The binder covers a largely hydrophobic surface, made of a strand edge and neighbouring helices, on a SulP family sulfate permease from Enterobacterales. The target sequence may represent just one domain of the protein.

Target: MGRWWRYKWITFHPSLTAAAERIFSELLTRCDNYDTIILQWDAVPVLDAGGLNAFLRFTEALTEQQLLVITDIPFQPLKTLARARVKPISGKLNFYASLPEALAALQNN

Starting binder: MEVEFTVSDKSSLKVILIKREGDKIFVLFGKFSGSSIYFTESDDENLEKAIKEGKKKLKKISLEDLFQ

This is the structural model for those sequences.
């Protein structure tokens, strides 16, 4: 189900904050009982401050038994994460250039 | 001043959730596009096969939505 919709904004920047919070909130409820969460970012060209905060809260809500994997992250979102000092953490948060590379790594575990 | 923007459904986050139960690998596929959320599940003893089947299902669901 896809659709178009509009946001009213008192600034010149579009707001995706509500969408990001909704996405990660729904994802968190779906992650229950799953060991590995792979996020493919190839079609997420922008990560703003609201999206970053929603992502960070999502990562903090994951358990020690859950591995978060990021693939195909574009330059702007990657730069946003880097500026926020988000770094790979062995066994908790890993980055791969592509989904095949991520899957190969997971199969060697 | 009120500034109006049109947000299109051009950005999406694709999600793959994986768990092992016995000899089977269960994979939940999700796609978040604007206000649309799609999920499908597949399972196989082989991770790559489960992934391939789930990706086919997710693509089919997204195409069916376009014809609404």
């Amino acid at each position: 189900m896809g659709r178009w919709w509009r946001y009213k904004w008192i600034t010149f920047h579009p707001s995706l904050t509500a969408a990001a919070e909704r996405i990660f909130s729904e994802l968190l409820t779906r992650c229950d009982n799953y060991d590995t969460i792979i996020l493919q970012w190839d079609a997420v060209p922008v990560l703003d401050a609201g999206g970053l905060n929603a992502f960070l809260r999502f990562t903090e809500a994951l358990t020690e038994q859950q591995l978060l994997v990021i693939t195909d992250i574009p330059f702007q979102p990657l730069k946003t994460l880097a500026r926020a000092r988000v770094k790979p953490i062995s066994g908790k948060l890993n980055f791969y250039a592509s989904l095949p590379e991520a899957l190969a790594a997971l199969q060697n575990n | 001043m009120e500034v109006e923007f049109t947000v299109s459904d051009k950005s999406s986050l694709k999600v793959i959730l994986i768990k092992r139960e016995g000899d089977k690998i269960f994979v939940l596929f999700g796609k978040f596009s604007g206000s649309s959320i799609y999920f499908t599940e597949s399972d196989d003893e082989n991770l790559e096969k489960a992934i391939k089947e789930g990706k086919k299902k997710l693509k089919k669901i997204s195409l069916e939505d376009l014809f609404q």

Nothing here is measured: every structure and outcome is a computed prediction.

At the outset, the binder's first strand pairs with target residues D35 to Q40, and its other two strands lie against the target helix bearing I23, L27 and R30. Each step mutates the binder and is compared with the best design so far.

## Step 1

Is K10P+D43E a gain-of-affinity change?

Result: No, predicted affinity falls. In the binder's first helix, K10 grazes target A43, whereas P10 grazes target I23. Binder position 43 has no stable contact either way. The pose moves, and binder S12 loses its backbone hydrogen bond to target A43, possibly because proline constrains the nearby backbone.

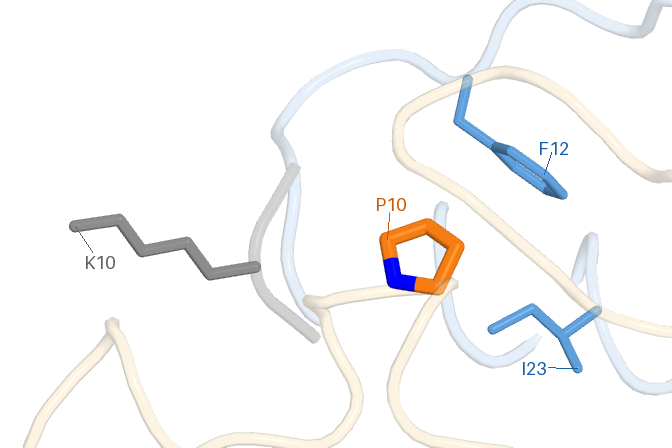
K10P near target F12 and I23, with the old binder overlaid on the new pose, the old side chain gray, the new one orange and target residues blue. In every panel, a dashed line is a polar contact in that particular model; the text counts only contacts that most of the models share.

## Step 2

How would S12G+F39Q change the interaction with the target?

Result: It is predicted to weaken it. The binder's loop residue S12 bonds to the backbone of target A43, and F39, in its third strand, rests on target R30. The mutant has no reliable pose. Glycine may loosen the loop, and glutamine may cover arginine's hydrocarbon stem poorly.

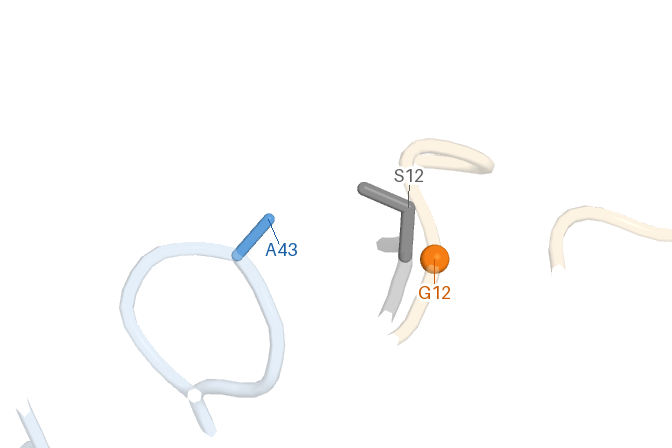
S12G beside target A43.

## Step 3

If S12M+F39D were made, would binding suffer?

Result: Yes, predicted binding suffers. The same two contacts are at stake, and again the pose is uncertain. Aspartate could in principle pair with target R30, but that does not rescue this combination.

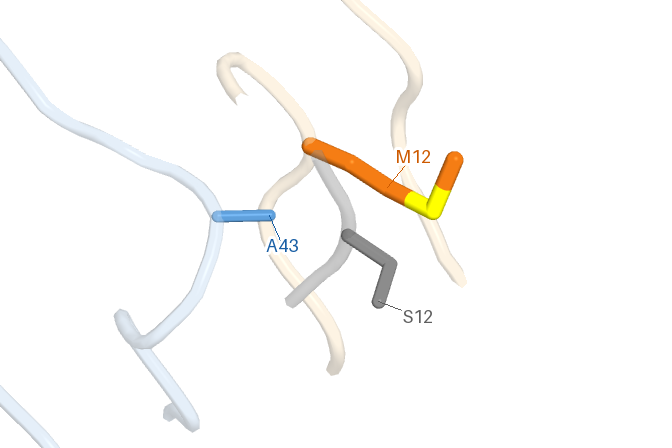
S12M beside target A43.

## Step 4

Would V3L+L13T make the binder better?

Result: Probably not; it looks far worse in the model, with no dependable pose. Binder V3 makes a backbone bond to target W9, while first-strand L13 nestles among target F24, L39, W41 and V44. Small, polar threonine plausibly underfills that pocket, though V3L may contribute.

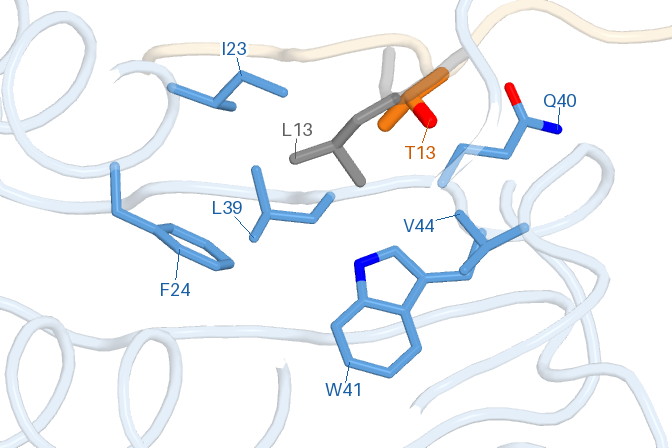
L13T among target I23, F24, L39, W41 and V44.

## Step 5

Is I18Q+I37E likely to harm binding?

Result: Yes, the predicted harm is large, and the binder cannot be placed with confidence. Its first-strand I18 bonds to the backbone of target D35 and T36 and leans on T36. Its third-strand I37 brushes target R22 and E26. Both mutations sacrifice hydrophobic surface, and target E26 might repel the new glutamate.

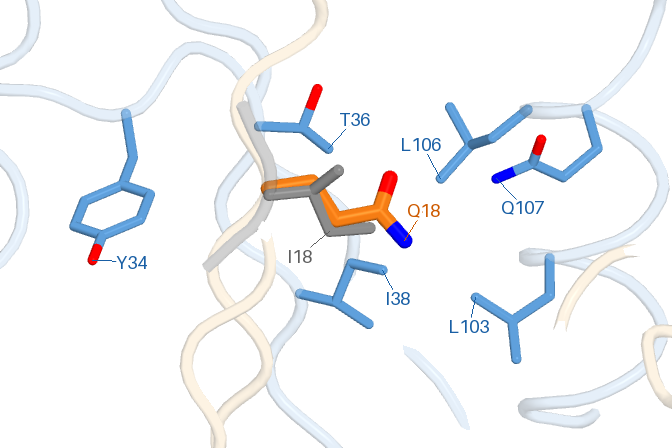
I18Q near target Y34, T36, I38 and L106.

## Step 6

What does S35E+F39Q do to predicted binding?

Result: Decline, and a steep one, with no trustworthy pose. Binder loop residue S35 only skims target R22. Polar replacements for binder F39 now appear in three losing pairs, hinting that target R30 prefers nonpolar cover.

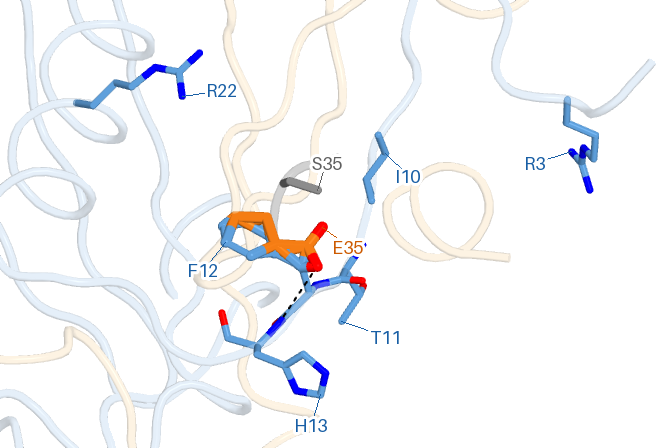
S35E near target F12, H13 and R22.

## Step 7

Does E4D+T6S bring a gain in affinity?

Result: Yes, predicted affinity improves, and both mutations are kept. Each shortens a side chain in the binder's first helix. Position 4 loses faint contact with target R6 and Y7, while position 6, previously unengaged, meets target V46. The pose shifts and sheds other contacts, so the gain has no clear explanation.

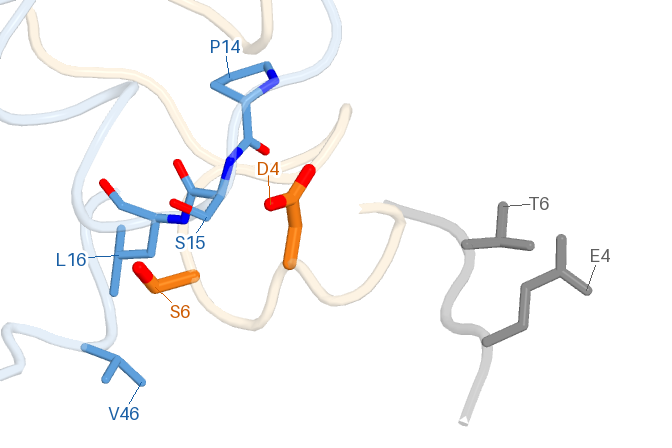
T6S+E4D near target P14, L16 and V46, with the old binder overlaid on the new pose.

## Step 8

How would S8N+S11N affect the interaction?

Result: It likely wouldn't change it, according to the model. Binder helix position 8 stays unengaged. In the following loop, N11 replaces serine's light touch on target A43 and P45 with a backbone bond to A43. The pose moves without benefit, and neither mutation is kept.

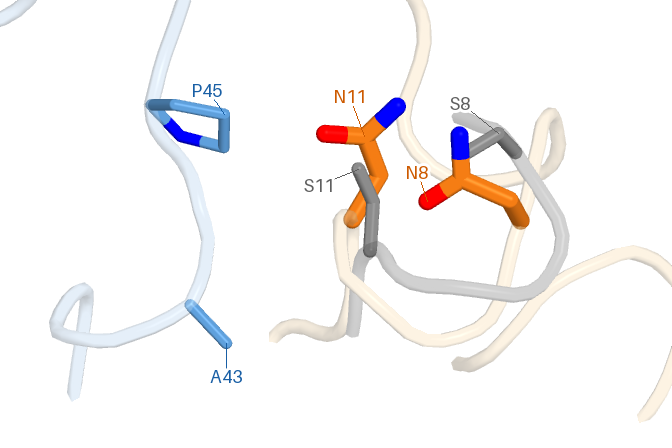
S11N+S8N with target A43 and P45.

## Step 9

With F39M+E64Q, would binding suffer?

Result: No, predicted binding actually improves, and this becomes the best design so far. Binder M39 covers target R30 as phenylalanine did, consistent with a nonpolar preference there. Q64, in the binder's second helix, newly brushes target W4, and the shifted pose returns binder I18 to target T36. Neither mutation can take sole credit.

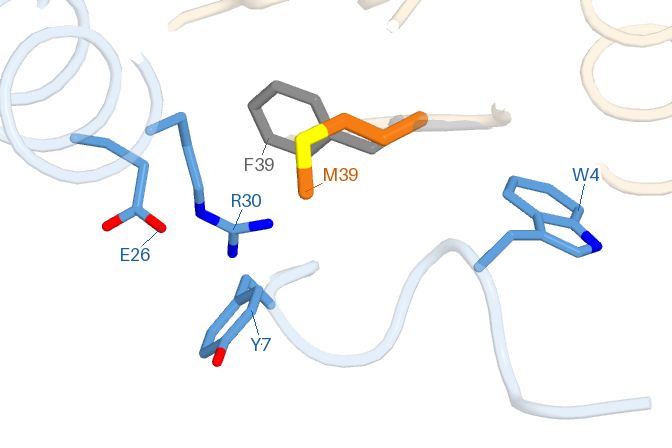
F39M near target W4, Y7, E26 and R30.

## Step 10

Would E48A+Q68E improve the binder?

Result: Probably not; the prediction is much worse. E48, in the binder's second helix, lies against target Q107, a contact the shorter alanine loses. The binder's last residue stays unengaged. The pose moves, taking binder I18 off target T36, and new hydrogen bonds from binder R20 evidently do not compensate.

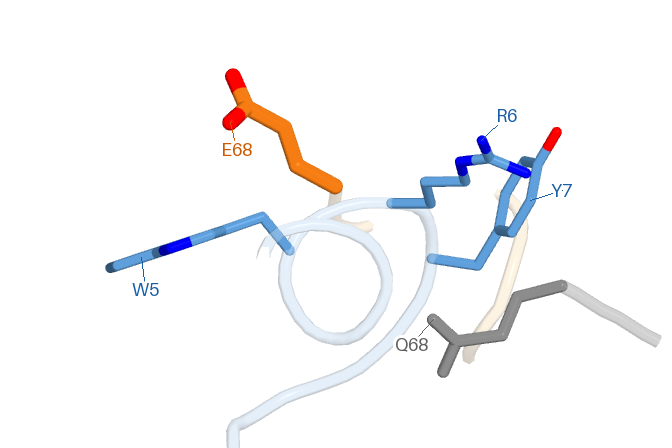
Q68E with target W5, R6 and Y7, the old binder overlaid on the new pose.

## Step 11

Should we expect V15L+F26M to be harmful?

Result: Yes, very harmful in the model. Binder V15, in the pairing strand, touches target L27 and L39; leucine keeps only L27. Second-strand position 26 grazes target Y34 either way. Binder L13 also loses target F24, suggesting that the longer leucine displaces a snugly fitted strand.

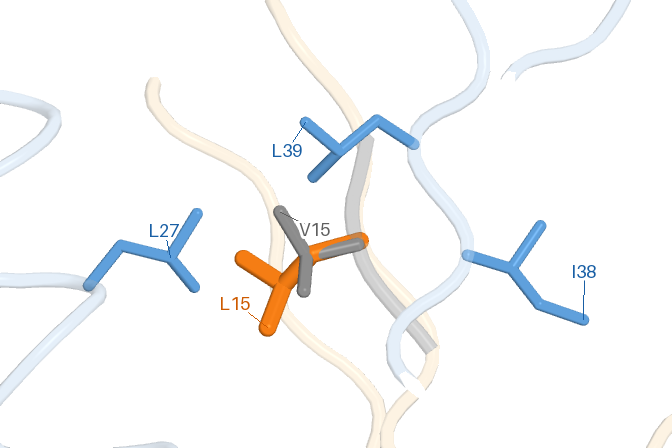
V15L beside target L27, I38 and L39.

## Step 12

Which word describes the predicted effect of L17I+S33Q on binding?

Result: Decline. In the binder's first strand, I17 keeps all of leucine's target partners: R30, C31, Y34 and I37. Binder loop position 33 loses slight contact with target W9 and I23. Isoleucine's branching may fit less well, but the contacts do not settle the cause.

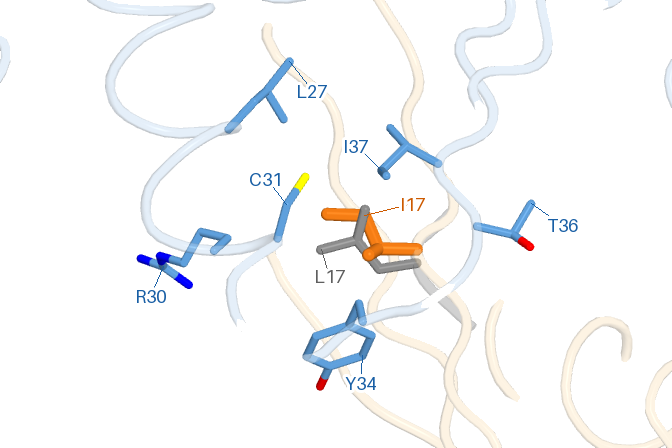
L17I among target R30, C31, Y34 and I37.

## Step 13

Is L17I+I37F a gain-of-affinity change?

Result: No, predicted affinity drops sharply, and no convincing pose emerges. Binder I37 by now rests against target Y7, W9 and E26. Since this pair fares worse than the previous one containing L17I, a bulky ring may crowd that site.

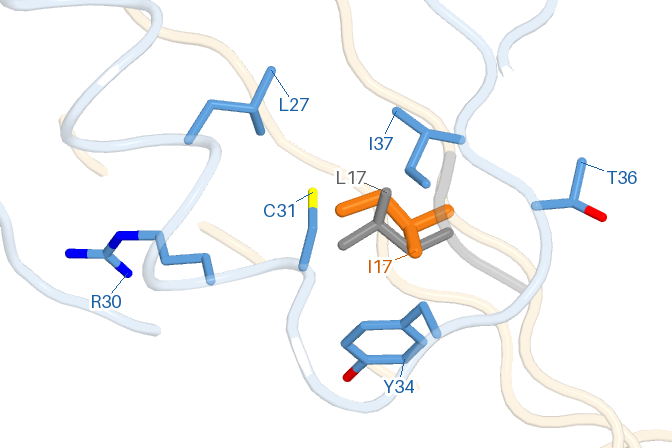
L17I with target L27, R30, C31, Y34 and I37.

## Step 14

How would L17W+I18T alter the interaction?

Result: It would greatly weaken the modelled interaction. Binder W17 keeps leucine's partners and adds packing and a hydrogen bond with target L27. Binder T18 retains its backbone bonds but stops packing against target T36. The pose shifts, so the large ring may be prying the strand out of position.

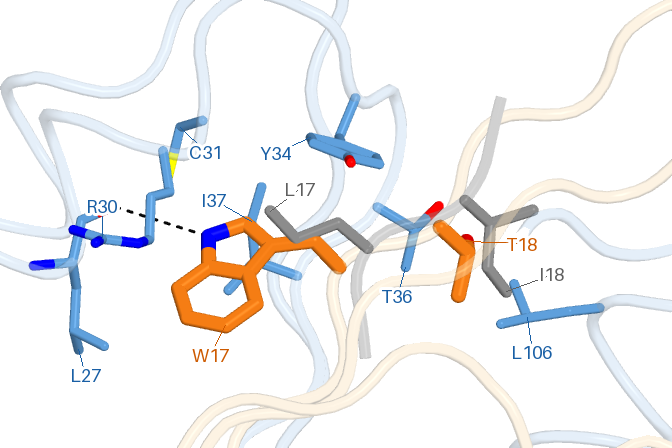
L17W+I18T near target L27, R30, Y34 and T36.

## Step 15

If I37H+M39Q were made, would binding suffer?

Result: Yes, predicted binding suffers badly. Both third-strand positions lose their hold, 37 on target Y7, W9 and E26, and 39 on target R30. Binder F32 also slips off target L27. This face of the binder's sheet appears to need nonpolar side chains.

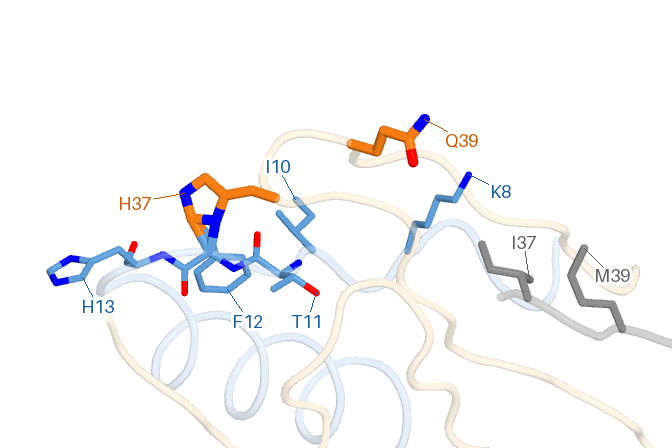
I37H+M39Q near target K8, I10 and F12, with the old binder overlaid on the new pose.

## Step 16

Would S11N+Y38W make a better binder?

Result: Probably not; the prediction looks unchanged, and the pair is dropped. Binder N11 settles against target P45. In the binder's third strand, Y38 skims target W5 and K8, whereas W38 lies against target R6. These firmer peripheral contacts bring no evident reward.

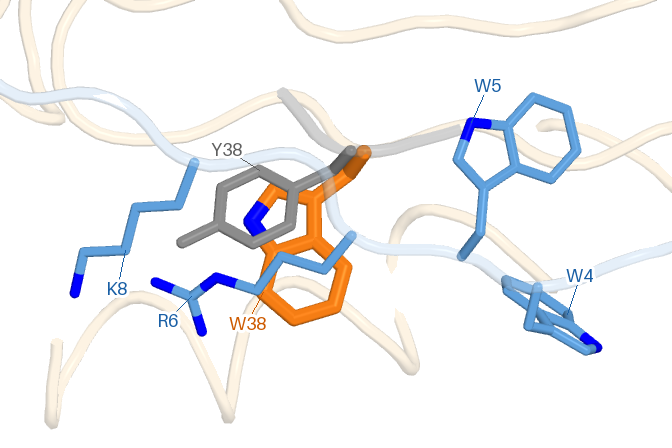
Y38W near target W4, W5, R6 and K8.

## Step 17

Is F29Y+Y38W likely to hurt binding?

Result: No, it is predicted to help, and both mutations carry forward. In the binder's second strand, F29 has no stable partner, while Y29 just reaches target Q40. Binder W38 only grazes target W5, and binder I18 gains target I38. Y38W brought no gain alongside S11N, so tyrosine's added hydroxyl may matter, though F29Y is never tested alone.

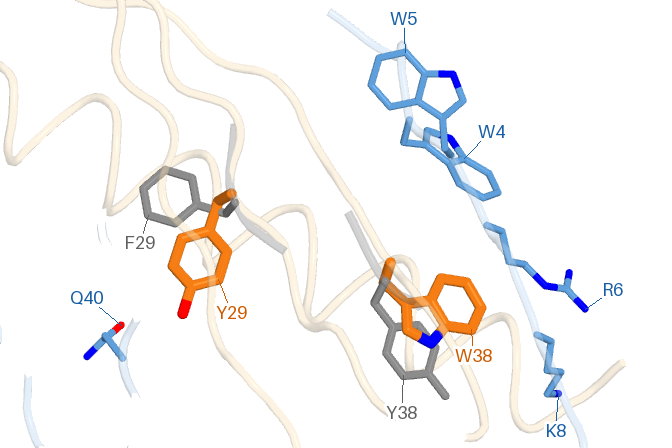
Y38W+F29Y near target W5, K8 and Q40.

## Step 18

What is the predicted binding consequence of K14R+F32M?

Result: None, and the pair is not kept. Binder R14 preserves lysine's backbone bond and packing with target Q40 and its salt bridge to target D42. In the binder's second strand, M32 covers target I23, E26 and L27 as phenylalanine does. Conserving positive charge and hydrophobic bulk seems sufficient here.

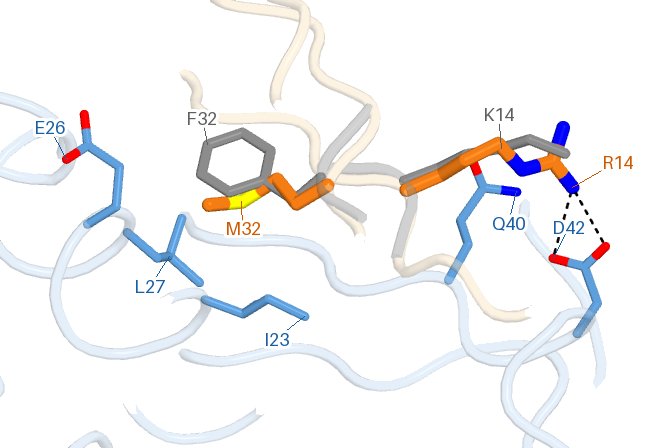
K14R+F32M with target I23, E26, L27, Q40 and D42.

## Step 19

Does W38F+K57G raise affinity?

Result: No, it greatly reduces predicted affinity. Binder F38 trades a faint touch on target W5 for a backbone bond to target Y7 and packing against target K8. Binder position 57, previously unengaged, grazes target E101, but glycine may destabilize the second helix. The pose moves, separating binder I18 from target I38 and binder M39 from target R30.

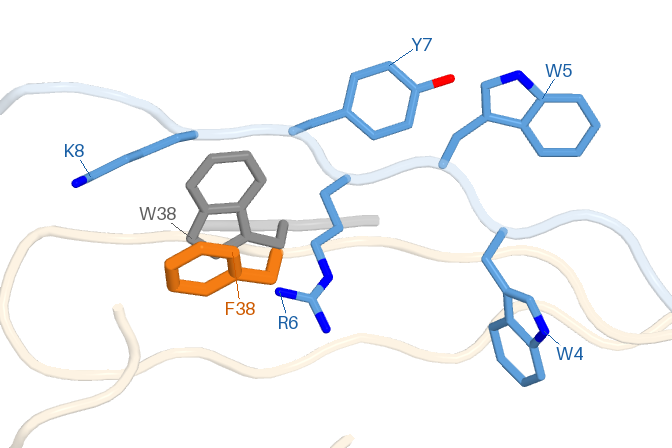
W38F near target W5, Y7 and K8.

## What this target wants

The best design overall comes from step 17 and carries E4D+T6S+F29Y+Y38W+F39M+E64Q. It is predicted to bind far better than the starting design, with a confidently modelled interface.

Final binder: MEVDFSVSDKSSLKVILIKREGDKIFVLYGKFSGSSIWMTESDDENLEKAIKEGKKKLKKISLQDLFQ

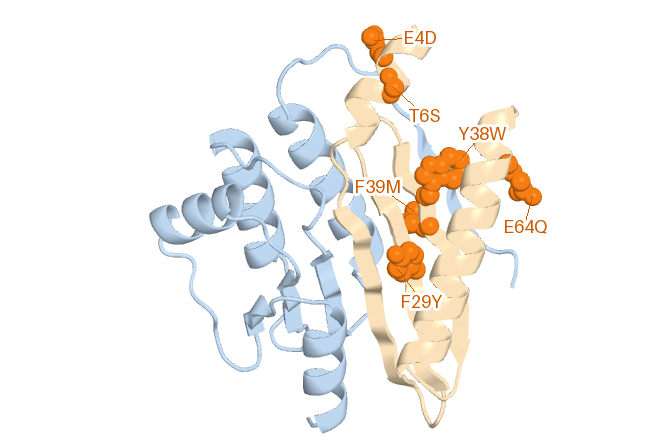
The final complex, with the target pale blue, the binder pale orange and side chains that differ from the start as orange spheres.

The predictions favor an intact pairing strand, with binder S12, K14, I16 and I18 bonding to the target backbone. Its side chains should be closely fitted hydrophobes: L13 in the pocket around target F24 and W41, V15 on target L27 and L39, I16 and I18 on target I38, and L17 against target C31 and Y34. Binder position 14 suits lysine or arginine opposite target D42.

Beside that strand, the predictions favor phenylalanine or methionine at binder positions 32 and 39 and isoleucine at 37, covering the target helix from I23 to R30. Binder L47 and I51 add nonpolar cover on target L103.

They disfavor polar replacements at binder positions 13, 18, 37 and 39, reshaped side chains at 15, 17 and 37, and proline or glycine in the helices. Because mutations come in pairs, each of these preferences remains an inference.